# Minibinder variants against the Clostridium Coat F domain

Target, the Coat F domain from Clostridium: MGHKPSAKEELKAALNDVIYAQSLLYEAIDIVEDNDNKQLLQNTLSNVNEALSATKTSTYGFKY

Starting binder: SPIMALKKWLVEFLKLTIASLRNVVPVARAVTSKGAKRTLKRILRALLRTLHHIQAHVNMIIEATGKETEEEKQVFKNAKEITKATNEVLAD

Folding the sequences together gives this model.
Amino acid sequence: MGHKPSAKEELKAALNDVIYAQSLLYEAIDIVEDNDNKQLLQNTLSNVNEALSATKTSTYGFKY
Amino acid sequence: SPIMALKKWLVEFLKLTIASLRNVVPVARAVTSKGAKRTLKRILRALLRTLHHIQAHVNMIIEATGKETEEEKQVFKNAKEITKATNEVLAD
Repeated sequence: MGHKPSAKEELKAALNDVIYAQSLLYEAIDIVEDNDNKQLLQNTLSNVNEALSATKTSTYGFKY
Repeated sequence: SPIMALKKWLVEFLKLTIASLRNVVPVARAVTSKGAKRTLKRILRALLRTLHHIQAHVNMIIEATGKETEEEKQVFKNAKEITKATNEVLAD
């Protein structure tokens, strides 16, 4: 099944995409001018940071 | 059960991703700057890939355990709805 990702590969891909989204969110917050839109993006960054923080606690002991 | 604890954590991850997309979609619709819209679409694509990877993982656990909760069904329905809204913005 070289073309179908495993559960571990799915999680790793998700984390890489979240890290990429995090970097783009810093850029977008800087360039978006509307304060309400900035706030929505800052809230999104908080969600992304929470997801990344939680993955550090979940990597031990998981086996598939 | 470690596998059920992992599923619960992944469902929370999925909820956070859905909430994130729900926040970015209206911003991406509203911005007129070509540079800002391009960056926001890239965020949407990254978050949408995240959503699908986490859904795939949760589905693998559901298939392996034979257990799916009503909460999980609702989260999958919400994921489908935000995917549609996200793809509409990306196509715009």

All structures, and all gains, losses and neutral effects, are computed rather than measured.

## The start of helix 1 and the middle of helix 2

Round 1 puts lysine in place of binder Ile3, which grazes target Phe62 and Tyr64. The mutation leaves the predicted hold far looser than that of its parent, the starting binder. Lys3 makes no lasting target contact, but losing such marginal contacts hardly explains so large a drop.

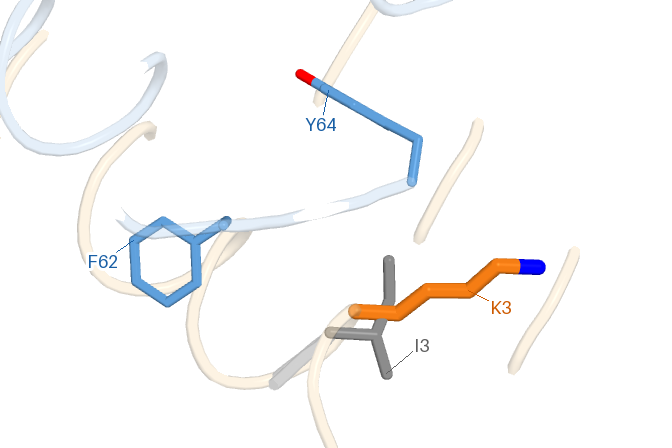
Lysine (orange) in place of binder Ile3 (gray), with target Phe62 and Tyr64 (blue). Each close-up shows one of several predicted models, with close polar atoms joined by dashes; the text counts only contacts that most of the models share.

Round 2 combines leucine in place of Ala19, which brushes target Asn47, with asparagine in place of Arg49, which forms a salt bridge with target Asp17. The pair compromises predicted affinity. Leu19 still only brushes Asn47, and Asn49 meets Asp17 without the bridge. Either mutation could be responsible.

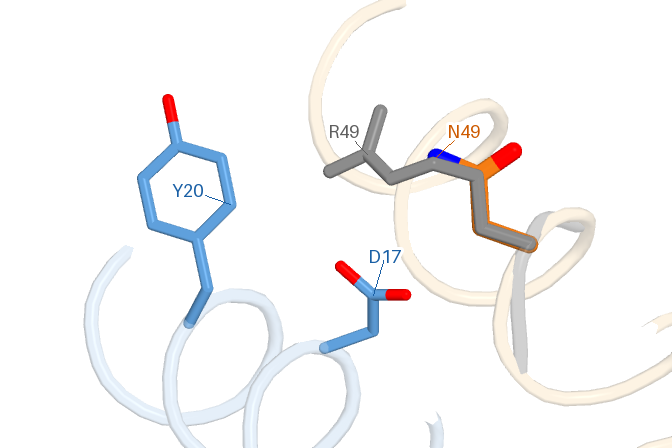
Asparagine in place of Arg49, with target Asp17 and Tyr20.

Round 3 puts glutamine in place of Leu47, which rests on target Ala21. Should the binder carry this mutation, its affinity is expected to fall sharply. Gln47 still reaches Ala21, but binder Ala46 no longer does. A polar amide probably suits this nonpolar patch poorly.

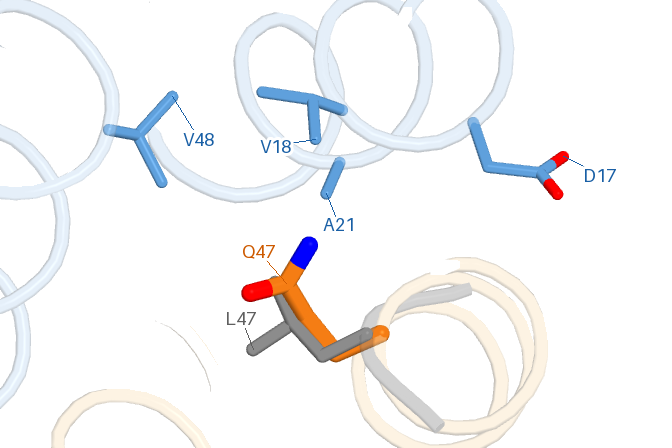
Glutamine in place of Leu47, with target Asp17, Val18, Ala21 and Val48.

Round 4 examines arginine in place of Ile43, which lies against target Leu24 and Leu25. Predicted binding is greatly diminished. The variant cannot be placed reliably on the target, plausibly because a long, charged side chain is costly to bury against leucines.

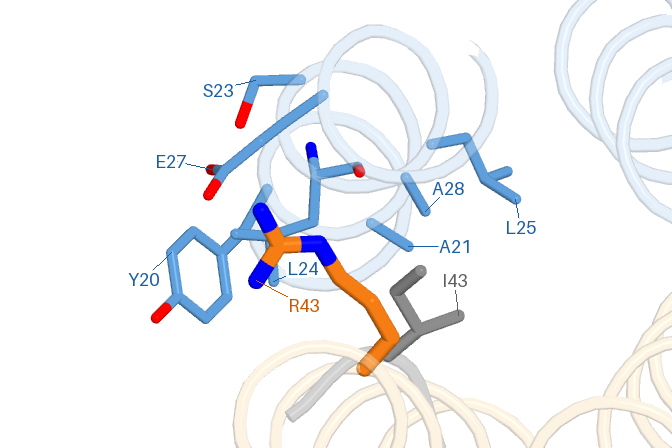
Arginine in place of Ile43, overlaid on the parent's pose, with target Ala21, Leu24, Leu25 and Ala28.

Round 5 introduces methionine in place of Leu47 and asparagine in place of His57, residues that contact target Ala21 and Ala7, respectively. From what the model says, the pair likely weakens binding severely. Met47 touches target Ala21 and Thr44, and Asn57 adds a hydrogen bond to the Ala7 backbone. Binder Ala46 gains target Tyr20, while binder Ile54 loses target Ala14. Shifted packing may outweigh the additions, though neither mutation is isolated.

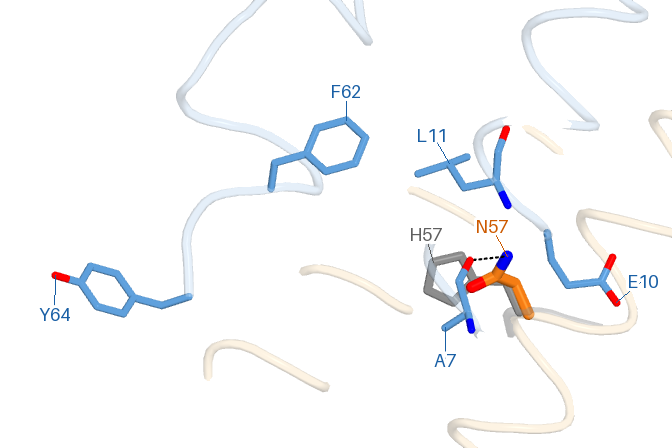
Asparagine in place of His57, with target Ala7, Glu10 and Leu11.

Round 6 puts asparagine in place of Ala46, which sits against target Ala21. According to the structural model, this decreases binding steeply. Asn46 contacts target Asp17 and Tyr20 instead. Binder Leu16 loses target Asn47, and binder Thr39 loses both target Leu24 and its hydrogen bond to target Glu27. These distant losses suggest that the larger side chain wedges the helices apart.

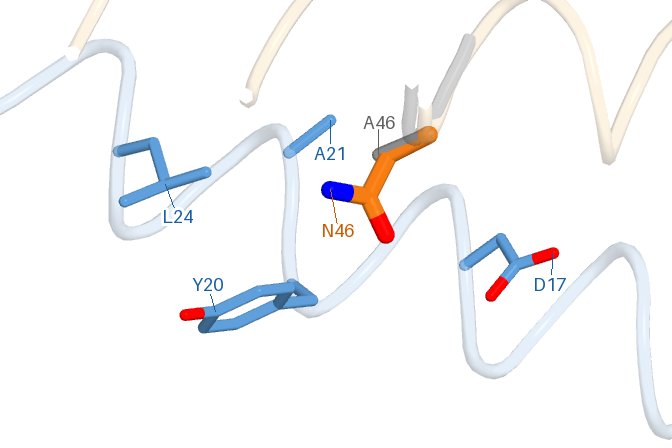
Asparagine in place of Ala46, with target Asp17, Tyr20, Ala21 and Leu24.

## The binding faces of both helices

Round 7 pairs serine in place of Trp9 with tyrosine in place of Ser20. Trp9 covers target Leu11, Ala54, Thr55 and Ser58, while Ser20 skims target Thr44, Asn47 and Val48. The modelled hold is much looser than the parent's, and no dependable bound arrangement emerges. Lost packing at position 9, crowding at position 20, or both could account for this.

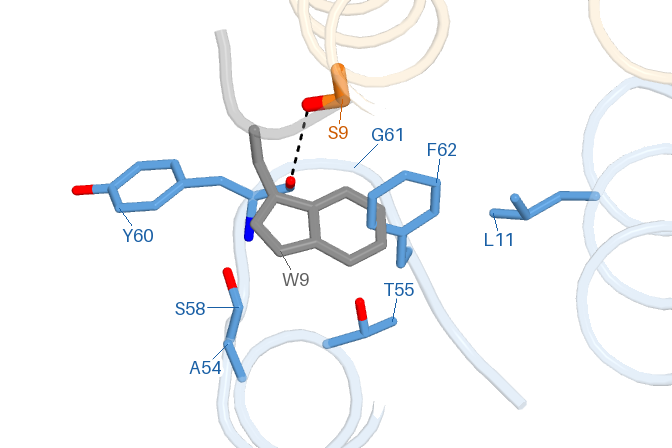
Serine in place of Trp9, with target Leu11, Ala54, Thr55 and Ser58.

Round 8 tests alanine in place of Val27 and leucine in place of Arg42. Val27 nestles among target Asn37, Leu40 and Leu41, whereas Arg42 only grazes target Tyr20 and Leu24. The mutations badly compromise predicted affinity, and the new contacts are uncertain. Alanine may underfill the valine's site, but Leu42 could also contribute.

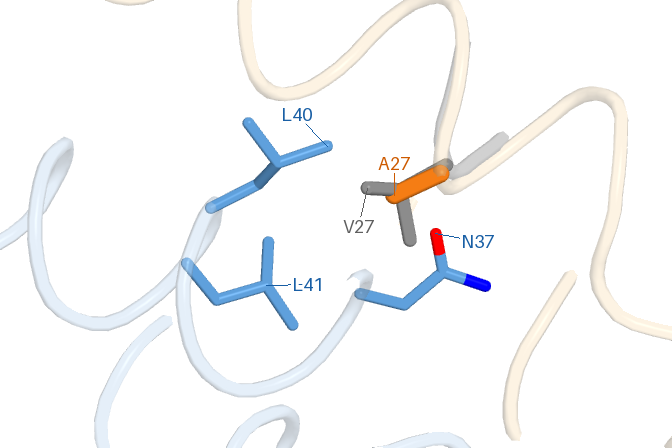
Alanine in place of Val27, with target Asn37, Leu40 and Leu41.

Round 9 has serine in place of Asn23, which touches target Leu40, and methionine in place of Ile43, which meets target Leu24 and Leu25. Should the binder carry both, its affinity is predicted to plunge. The complex is too uncertain to assign contacts. Serine may be too short, or flexible methionine a poor substitute for branched isoleucine.

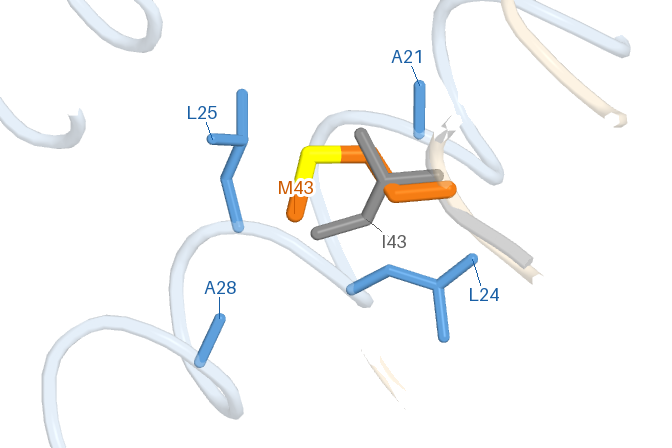
Methionine in place of Ile43, with target Ala21, Leu24, Leu25 and Ala28.

Round 10 examines glutamine in place of Asn23, beside target Leu40, with tyrosine in place of Arg49, the partner of target Asp17. Computed binding is strongly diminished, again without a trustworthy pose. The longer amide or the bulky ring may fit poorly, and their effects cannot be separated.

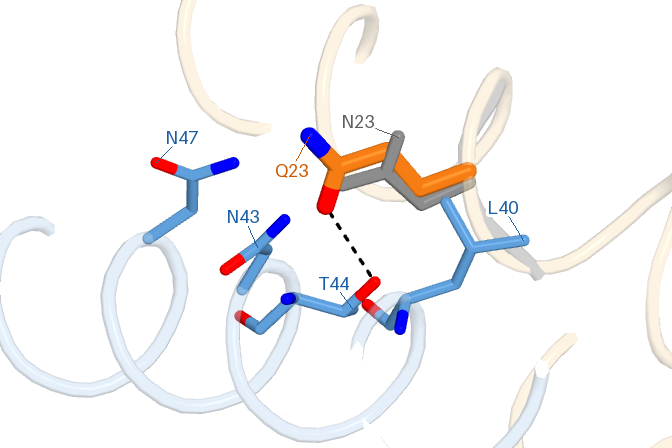
Glutamine in place of Asn23, with target Leu40, Asn43, Thr44 and Asn47.

## Around target Ala54 and the glutamates Glu27 and Glu50

Round 11, still on the starting binder, puts isoleucine in place of Phe13, which reaches target Leu11, Leu15, Val18 and Ala51. The model indicates that this likely enhances binding, and the variant becomes the parent. Ile13 settles on target Ala54 and Thr55. Binder Ala5 and Leu6 gain target Phe62 and Ser58, respectively, and binder Trp9 trades target Leu11 and Thr55 for Thr57. Binder Thr50 loses its hydrogen bond to the backbone of target Ala14. The smaller hydrophobic side chain may let helix 1 seat more comfortably.

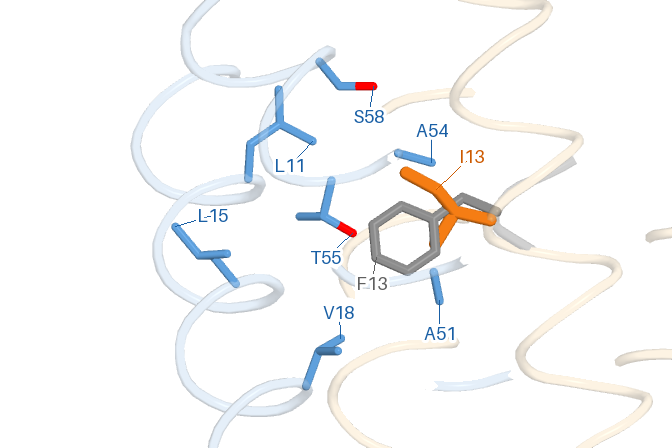
Isoleucine in place of Phe13, with target Leu11, Leu15, Val18, Ala51, Ala54 and Thr55.

Round 12 introduces arginine in place of Gly35, which scarcely reaches target Ile31. According to the structural model, binding is essentially unaffected, so the parent stays. Arg35 leans on Ile31 and forms a salt bridge with target Glu27. That bridge may only repay the cost of ordering and desolvating a flexible side chain.

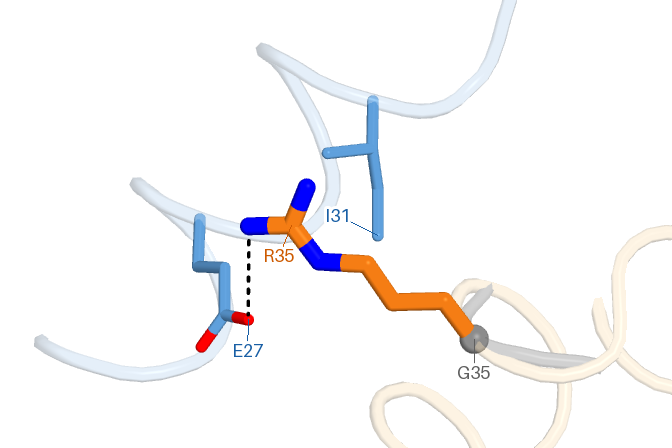
Arginine in place of Gly35, with target Glu27 and Ile31.

Round 13 puts histidine in place of Glu12, whose negative charge lies close to that of target Glu50. This leaves the predicted hold tighter, and the mutation joins Ile13 in the parent. His12 forms a hydrogen bond with Glu50, so the gain probably comes from exchanging repulsion for a favorable polar contact.

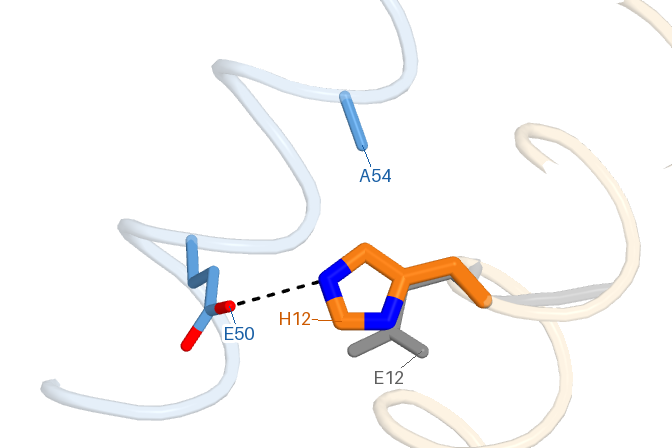
Histidine in place of Glu12, with target Glu50 and Ala54.

## Around target Asp17 and the target's chain ends

Round 14 tests leucine in place of Ala46, the neighbor of target Ala21. The mutation heavily compromises predicted affinity and is not kept. Leu46 spans target Asp17, Tyr20 and Ala21. Target Leu24 now meets binder Arg42 instead of Thr39, and binder Leu6 and His57 both lose target Tyr64. Since polar asparagine and nonpolar leucine both fare badly here, size is the likely problem.

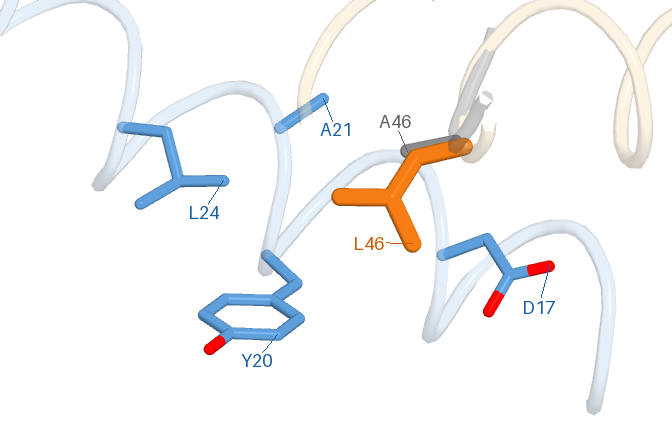
Leucine in place of Ala46, with target Asp17, Tyr20, Ala21 and Leu24.

Round 15 combines arginine in place of Trp9 with valine in place of His57. In the parent, Trp9 contacts target Ala54, Thr57 and Phe62, and His57 contacts target Ala7, Leu11 and Tyr64. With both mutations, affinity is expected to rise, and both are carried forward. Arg9 retains target Ala54 and Thr57, while Val57 fits against target Ala7, Glu10 and Leu11.

Elsewhere, binder Ala56 and Met60 gain target Glu10 and Ser6, respectively, and binder Thr50 exchanges packing against target Val18 for a hydrogen bond to its backbone. Binder Ala5 and Leu6 lose target Phe62 and Tyr64. Compact valine may let helix 2 approach more closely while arginine's aliphatic stem preserves some packing, but the credit belongs to the pair.

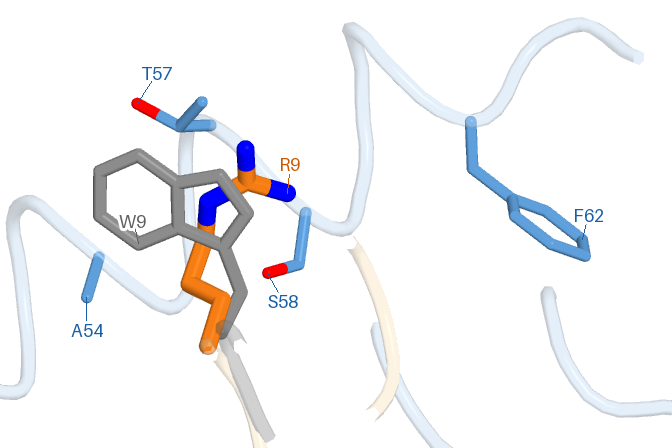
Arginine in place of Trp9, with target Ala54, Thr57, Ser58 and Phe62.

Round 16 examines valine in place of Arg49, still salt-bridged to target Asp17. Modelled binding is about the same, and the parent keeps arginine. Val49 touches Asp17 without pairing charges, suggesting that the bridge adds little and that its loss alone does not explain rounds 2 and 10.

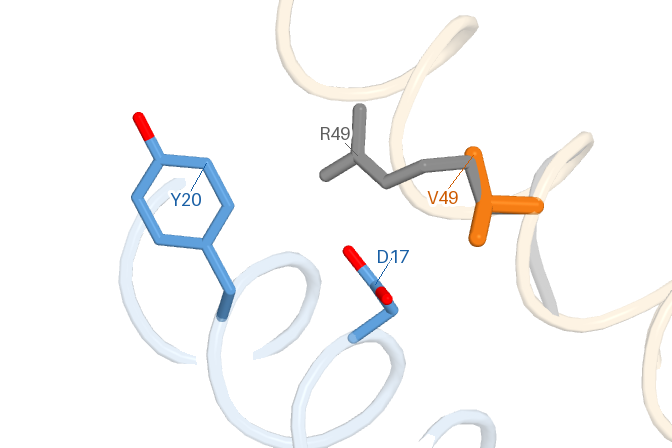
Valine in place of Arg49, with target Asp17 and Tyr20.

## The whole interface

The best design is the round 15 variant, which carries Arg9, His12, Ile13 and Val57 and is predicted to bind far better than the starting binder.

Its sequence: SPIMALKKRLVHILKLTIASLRNVVPVARAVTSKGAKRTLKRILRALLRTLHHIQAVVNMIIEATGKETEEEKQVFKNAKEITKATNEVLAD

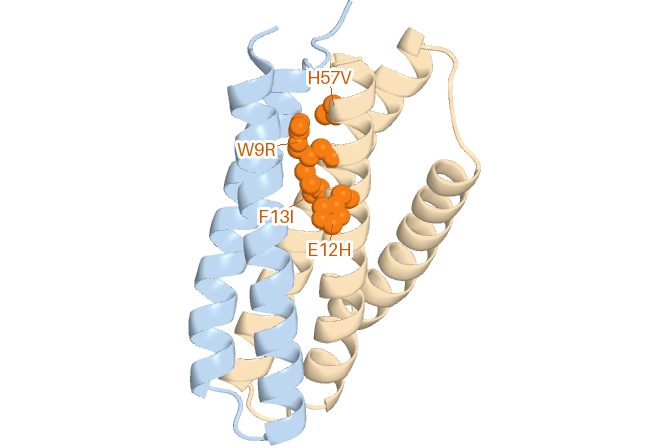
The final complex, with the target pale blue, the binder pale orange and the side chains that differ from the start as orange spheres.

The predictions favor a largely nonpolar face across two binder helices. On helix 2, they favor isoleucine at 43 against target Leu24 and Leu25, with a small alanine at 46 and leucine at 47 against target Ala21. On helix 1, they prefer isoleucine to phenylalanine at 13, and a hydrogen-bonding partner for target Glu50 at 12. Arginine at 9 and valine at 57 are favored together. Binder Leu16, Asn23 and Val27 add packing, and binder Thr39 and His53 form hydrogen bonds with target Glu27 and Glu10, though none of these five is tested alone.

Salt bridges from binder positions 35 and 49 make little predicted difference. The predictions disfavor lysine at 3, negative charge at 12, arginine at 43, added bulk at 46 and a polar amide at 47.